Mutating a minibinder against the FdxN element excision controlling factor protein

Target, from Bacteroidota (possibly one domain of the protein): MSEKRERYRQILLDLLQQWAAYTPVNLSEAEGQIIADLQRDHFQLVRLGWQGDAFVHNTVFHFDIKEDGKIWIQANWTDTDIAADLVSRGVEKNDIVLGFQPPRYRPYTGYATA

Starting binder: GFYSKKDEKIVLKVMEKAKKIHKKEFGDEDLDGFEDYLEQAFEQWRKNGFSPEKFVKIVYNNYPEAFKDHLDELLELAR

The two are predicted to dock like this:
Amino acid sequence: MSEKRERYRQILLDLLQQWAAYTPVNLSEAEGQIIADLQRDHFQLVRLGWQGDAFVHNTVFHFDIKEDGKIWIQANWTDTDIAADLVSRGVEKNDIVLGFQPPRYRPYTGYATA
Amino acid sequence: GFYSKKDEKIVLKVMEKAKKIHKKEFGDEDLDGFEDYLEQAFEQWRKNGFSPEKFVKIVYNNYPEAFKDHLDELLELAR
């Protein structure tokens, strides 16, 4: 089981590192942080810090790999279709769940329902 | 902040239209959950300084079925 799961871990880390290296123009003083629990396979990209007089603390992405090996997209606060991006990186569509959607909407997405 | 009063007015109009679309497509049953999501998206918009168009695209990425054939309408409203 571990080869596919390890491949998915690496895909997620590579995706998060790519996004963490990007600095939005309007948030140039806030940093991107990858927060990962590799024992439980919880992965976040967070942007945080003071930008002028505003304290920025935002989740950009949150992914989980569940015990069955599926990737749950729990948050996507970008205008990128991150599920399609995961597919382009080699994740199977049936291994992706749009976790932020109510369960009754998931059958219409073309991804897994759970 | 990172946003203008003009853009805030546009985003609020988009949110109202999105709620009407969701109610039409799915009825009242899940409307509270969608409204909670829109409030979270609005807070993210305020914190990140997104354009109103980017706000629409983010919501669509998360709820494409709720918008169905209305994406262009929401994008036009956001312009």

The target site includes loops bearing Asn26, Leu27, Trp77 to Asp81 and Phe100 to Pro102; strand residues Ala54, Asn58 and Asn76; and helical residues Arg104, Tyr105, Tyr108 and Thr109. All structures and outcomes here are computed by a structure prediction model, with no experimental check. Every mutation is in the binder, and each variant is compared with the working design, the best so far.

1. Phe2, in a loop, touches the target's Leu27, Gln51, Ala54 and Val56, while Phe26, in helix 1, meets its Tyr105. What does tryptophan in place of both do? Prediction: The score is about level, and the starting binder stays. Trp26 reaches the target's Arg104, Tyr105 and Tyr108, but Trp2 retains only Ala54, so gains and losses may cancel.

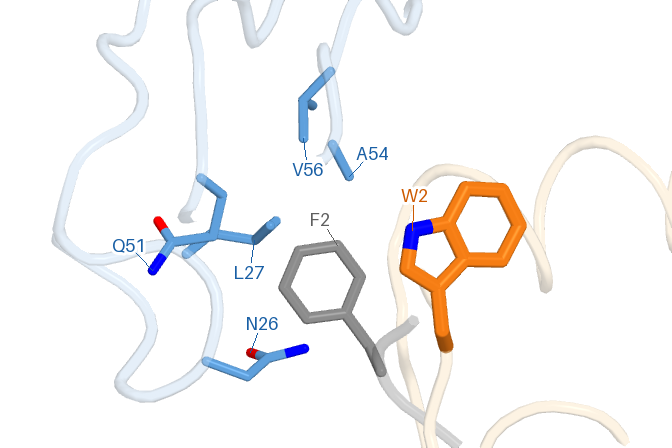
Tryptophan in place of Phe2 near the target's Leu27 and Ala54, with the old side chain gray, the new orange and target residues blue. Dashes in these pictures mark polar contacts in a single prediction; the discussion ignores those that don't recur across predictions.

2. Asn61, in helix 3, hydrogen-bonds to the backbone of the target's Thr80. What about aspartate in place of Asn61, with arginine in place of Phe26, the neighbor of the target's Tyr105? Prediction: The variant is far inferior by the score and is dropped. It cannot be placed reliably. Like charges may be responsible, since the target presents Asp79 and Asp81 near the first position and Arg104 near the second.

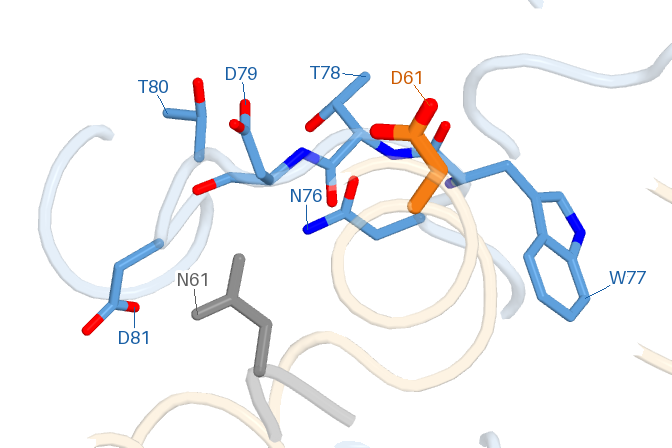
Aspartate in place of Asn61, overlaid on the earlier pose beside target residues Asn76 to Asp81.

3. Loop residue Phe50 grazes the target's Trp77, and Asn62, in helix 3, hydrogen-bonds with its Asn76 and Gln101 and touches Phe100. What follows from tyrosine in place of Phe50, serine in place of Asn62 and leucine in place of Phe2? Prediction: The set is harmless overall but is not kept. Tyr50 bonds to the target's Trp77 backbone, perhaps offsetting losses: Ser62 holds only Gln101, and Leu2 only Ala54.

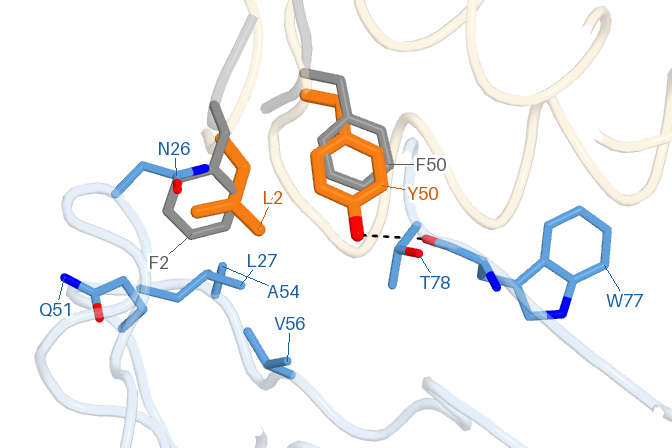
Leucine in place of Phe2 and tyrosine in place of Phe50, with the target's Leu27, Ala54 and Trp77.

4. In helix 2, Lys47 rests against the target's Asn58, and Asn48 hydrogen-bonds to its Asn26 and Asn58. How does leucine in place of both fare, with tyrosine in place of Phe2? Prediction: The variant is expected to bind more weakly and is set aside. Its position is uncertain, but leucine side chains cannot hydrogen-bond and plausibly suit this polar patch poorly.

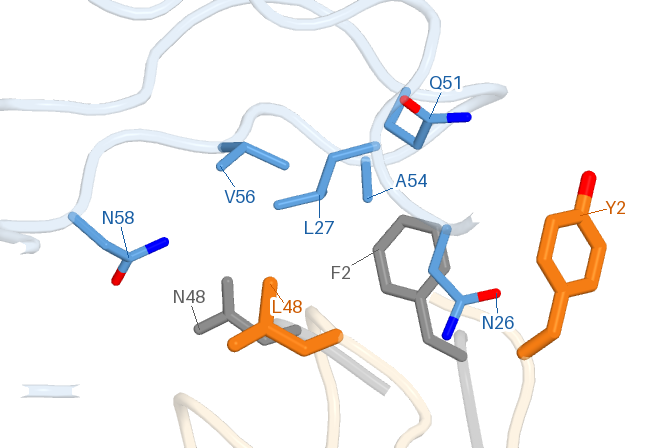
Tyrosine in place of Phe2 and leucine in place of Asn48, near the target's Asn26, Leu27 and Asn58.

5. Ile58, in helix 3, lies along the target's Trp77, Thr78 and Asp79; Asn61 bonds to its Thr80; and loop residue Glu65 touches its Tyr108. What happens with phenylalanine in place of Ile58 and tyrosine in place of Asn61 and Glu65? Prediction: The combination is harmful and is discarded. No dependable arrangement emerges. The added rings may crowd the interface, though none can be singled out.

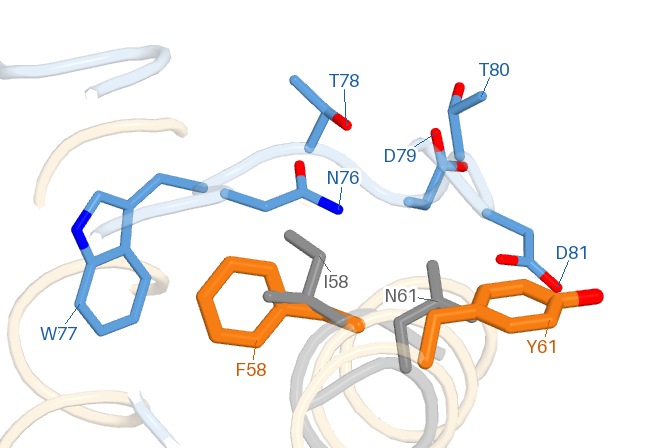
Phenylalanine in place of Ile58 and tyrosine in place of Asn61, beside target residues Asn76 to Asp81.

6. Gln40, in helix 2, leans on the target's Trp77. Does aspartate in place of Gln40 matter? Prediction: The score hardly moves, so glutamine stays. Asp40 keeps the contact, suggesting that it does not depend on glutamine's length or amide.

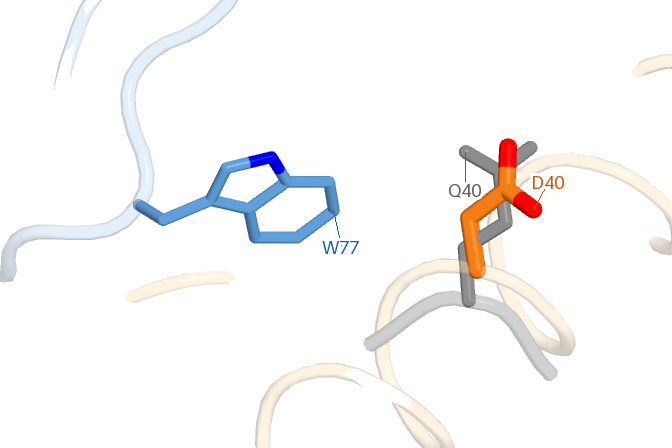
Aspartate in place of Gln40 beside the target's Trp77.

7. Phe50 still only grazes the target's Trp77, and Phe2 sits by its Leu27, Gln51, Ala54 and Val56. What of tryptophan in place of Phe50 with leucine in place of Phe2? Prediction: This variant is predicted to bind more tightly and becomes the working design. Trp50 settles against the target's Trp77, while Leu2 keeps its partners except Val56. The binder's Lys47 and Gly49 gain backbone hydrogen bonds to the target's Asn58 and Asn26. The broader ring is a plausible cause, though it is not tested alone.

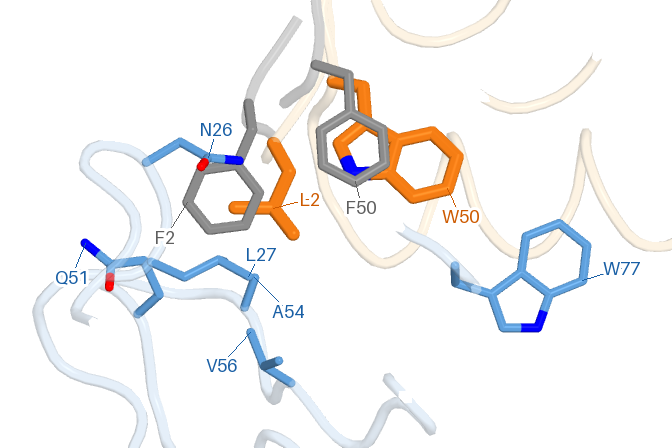
Leucine in place of Phe2 and tryptophan in place of Phe50, with the target's Leu27, Ala54 and Trp77.

8. In helix 2, Glu29 has no lasting target contact, and Asp30 forms a salt bridge with the target's Arg104. Lys57, in helix 3, skims its Asp79. What comes of lysine in place of Glu29, leucine in place of Asp30 and arginine in place of Lys57? Prediction: The variant is superior by the score, and all three carry forward. Leu30 nestles against the target's Arg104, Tyr105 and Tyr108, Lys29 hydrogen-bonds to Tyr108, and Arg57 remains peripheral. Covering the tyrosine rings may be worth more than an exposed salt bridge.

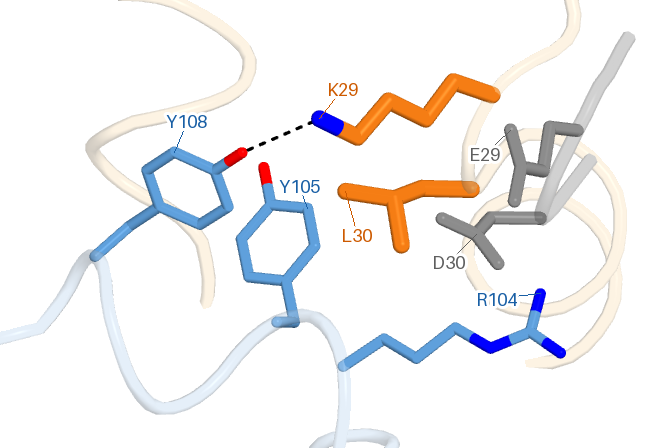
Leucine in place of Asp30 and lysine in place of Glu29, facing the target's Arg104, Tyr105 and Tyr108.

9. Asn48 hydrogen-bonds to the target's Asn26 and Asn58, and Trp50 lies against its Trp77. How do tyrosine in place of Asn48 and glutamate in place of Trp50 compare? Prediction: They are very harmful together and are rejected. Tyr48 touches the target's Val56 and Asn58 but loses the hydrogen bond to Asn58, and Glu50 leaves Trp77. The backbone bonds from the binder's Lys47 and Gly49 also vanish, suggesting that this whole stretch loosens.

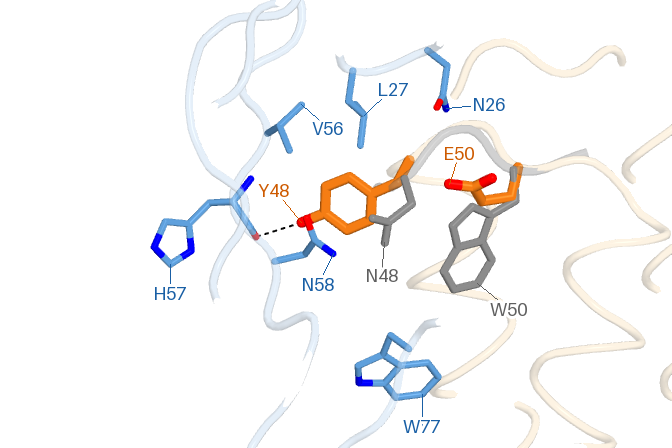
Tyrosine in place of Asn48 and glutamate in place of Trp50, near the target's Asn26, Asn58 and Trp77.

10. Loop residue Pro64 makes no sustained contact with the target. What does lysine in place of Pro64 do? Prediction: The mutation is helpful and joins the working design. Lys64 forms a salt bridge with the target's Asp81, and the binder's Lys54 gains one with Asp79. Positive charge probably complements this acidic loop, although removing proline may also let the backbone adjust.

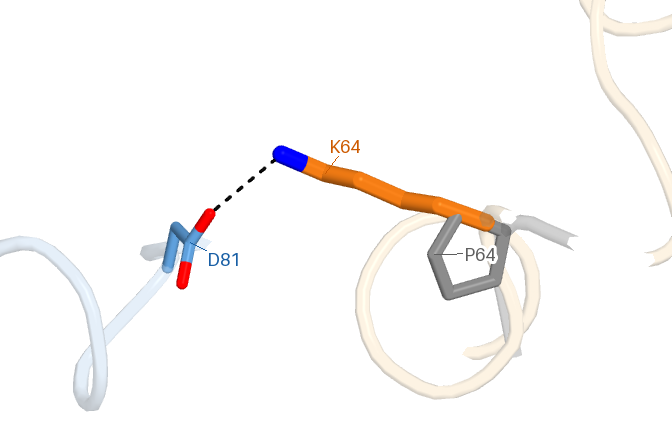
Lysine in place of Pro64 beside the target's Asp81.

11. Ile58 touches the target's Trp77 to Asp79, and Asn61 now bonds to the backbone of its Thr80 and Asp81. What about proline in place of Ile58 and valine in place of Asn61? Prediction: Modelled binding is much weaker, and neither is kept. Pro58 loses the target's Asp79, while Val61 touches Asp79 to Asp81 without those hydrogen bonds. Proline lacks a backbone amide hydrogen and may distort helix 3.

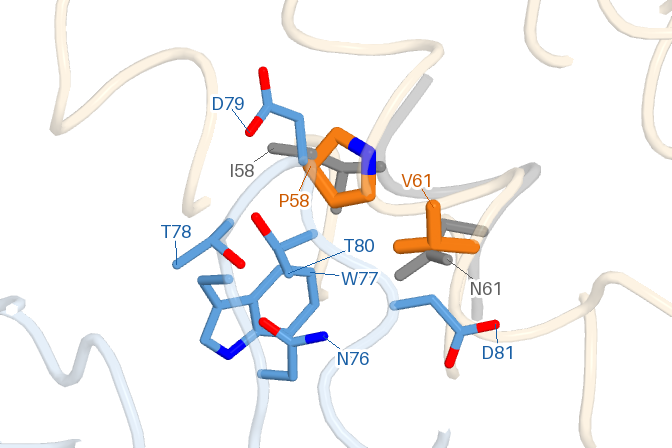
Proline in place of Ile58 and valine in place of Asn61, along target residues Asn76 to Asp81.

12. At the same contact with the target's Trp77 to Asp79, what does valine in place of Ile58 do? Prediction: It is harmless but brings no clear gain, so isoleucine stays. Val58 keeps the same partners, though the binder's Lys54 loses its salt bridge. A slightly smaller branched side chain seems sufficient.

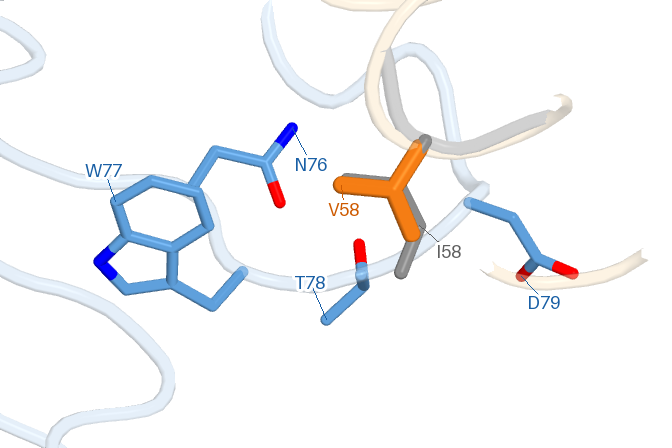
Valine in place of Ile58 beside target residues Asn76 to Asp79.

13. Arg57 brushes the target's Asp79, Asn62 engages its Asn76, Phe100 and Gln101, and loop residue Tyr63 touches its Gln101 and Tyr105. What results from phenylalanine in place of Arg57, glycine in place of Asn62 and glutamate in place of Tyr63? Prediction: The score is far inferior, and the variant is abandoned. Its placement is unreliable. Glycine may destabilize the helix in a way that serine did not, but either accompanying mutation could be responsible.

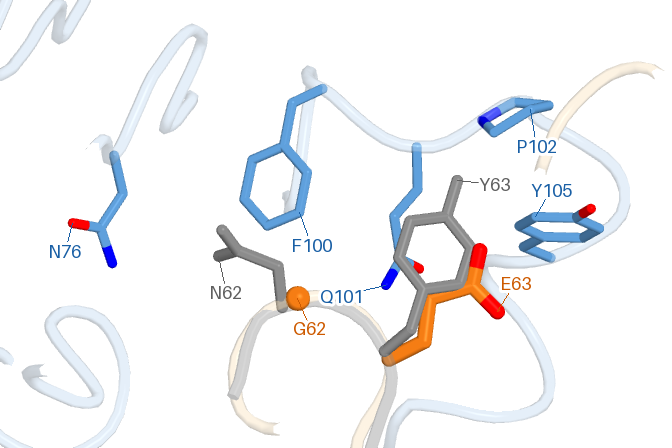
Glycine in place of Asn62 and glutamate in place of Tyr63, near the target's Asn76, Phe100, Gln101 and Tyr105.

14. Asn61 bonds to the backbone of the target's Thr80 and Asp81, and Tyr63 rests on its Gln101 and Tyr105. How do phenylalanine in place of Asn61 and asparagine in place of Tyr63 fare? Prediction: Tighter binding is expected, and both enter the working design. Phe61 lies against the target's Asp79, and Asn63 hydrogen-bonds to Gln101. The binder's Tyr37 also reaches the target's Phe100, and its Asn62 gains a bond to the target's Asn76 side chain. The pair may let the binder seat more closely, so the aromatic mutations of variant 5 need not all have been harmful.

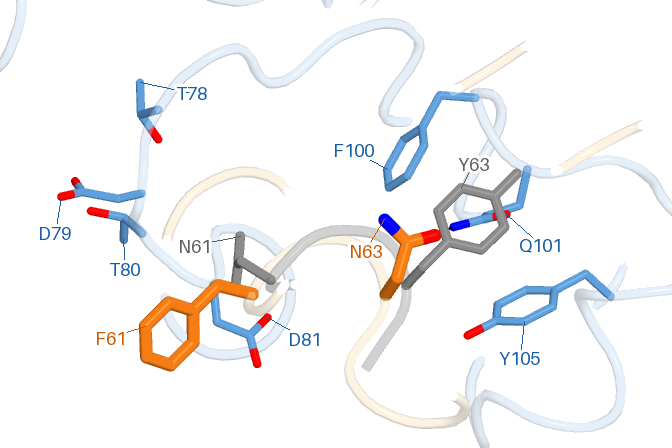
Phenylalanine in place of Asn61 and asparagine in place of Tyr63, with the target's Asp79, Gln101 and Tyr105.

15. Ala41, in helix 2, touches the target's Trp77, while Lys47 meets its Asn58 through both packing and a backbone hydrogen bond. What about serine in place of Ala41 and alanine in place of Lys47? Prediction: The score is essentially unchanged, as is the working design. Ser41 keeps its contact, and Ala47 keeps the backbone bond, which suggests the lysine side chain is dispensable.

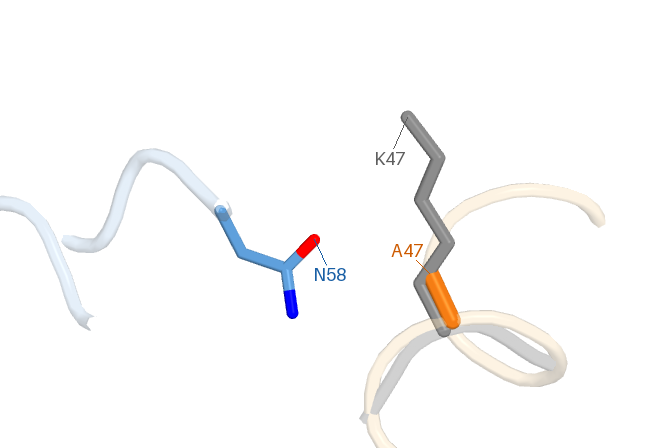
Alanine in place of Lys47 beside the target's Asn58.

16. Glu25, in helix 1, has no regular target partner, and Phe61 lies against the target's Asp79. What follows from lysine in place of Glu25 and asparagine in place of Phe61? Prediction: The variant is inferior by the score and is not adopted. Lys25 finds no partner, and Asn61 bonds to the target's Asp79 backbone. The binder's Leu30 loses the target's Tyr105, and its Lys29 comes near the like-charged Arg104. Either the lost ring or the added charge could explain the decline.

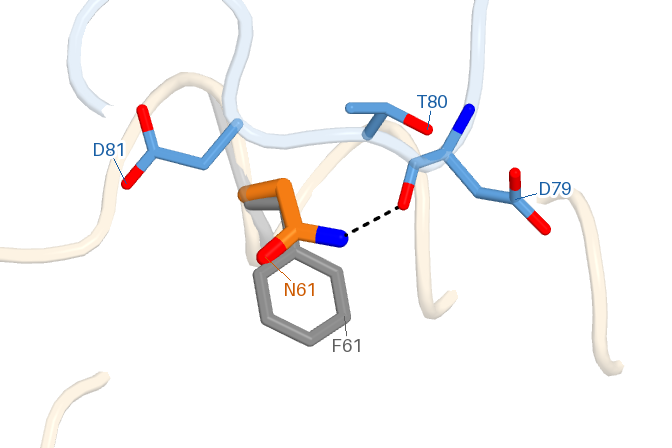
Asparagine in place of Phe61 beside the target's Asp79, Thr80 and Asp81.

The best design overall is variant 14, which carries Leu2, Lys29, Leu30, Trp50, Arg57, Phe61, Asn63 and Lys64. It is far superior to the start by the score, and its interface is predicted with confidence.

Final binder: GLYSKKDEKIVLKVMEKAKKIHKKEFGDKLLDGFEDYLEQAFEQWRKNGWSPEKFVRIVYFNNKEAFKDHLDELLELAR

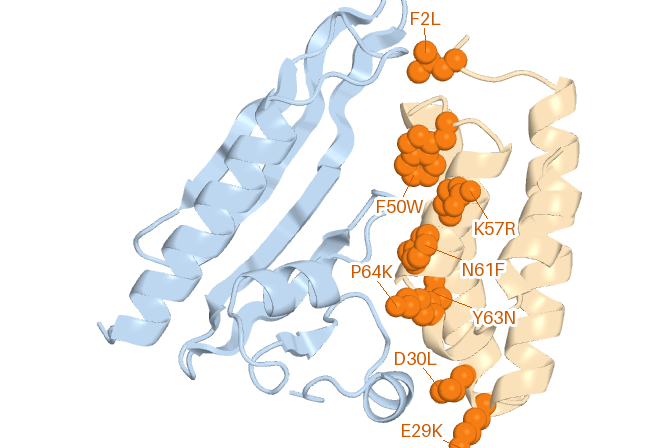
The final complex, with the target pale blue, the binder pale orange and side chains that differ from the start as orange spheres.

The predictions favor a binder that surrounds the target's Trp77, using binder positions 37, 40, 41, 44, 50 and 58, with a large aromatic at 50 and a branched hydrophobic side chain at 58. They favor nonpolar cover for the target's Tyr105 and Tyr108 from binder Phe26 and Leu30, and lysines at binder positions 54 and 64 facing the target's Asp79 and Asp81. Binder asparagines at 48, 62 and 63 supply hydrogen bonds to the target's Asn58, Asn76 and Gln101, with phenylalanine at 61 favored alongside Asn63. Binder positions 40, 41 and 47 tolerate the small side chains tried.

The predictions argue against acidic residues at binder positions 50, 61 and 63, arginine at 26, bulky replacements for Asn48, and proline or glycine in helix 3. Each of these appears only alongside other mutations, so these cautions are less certain than the predicted gain from Lys64, which is tested alone.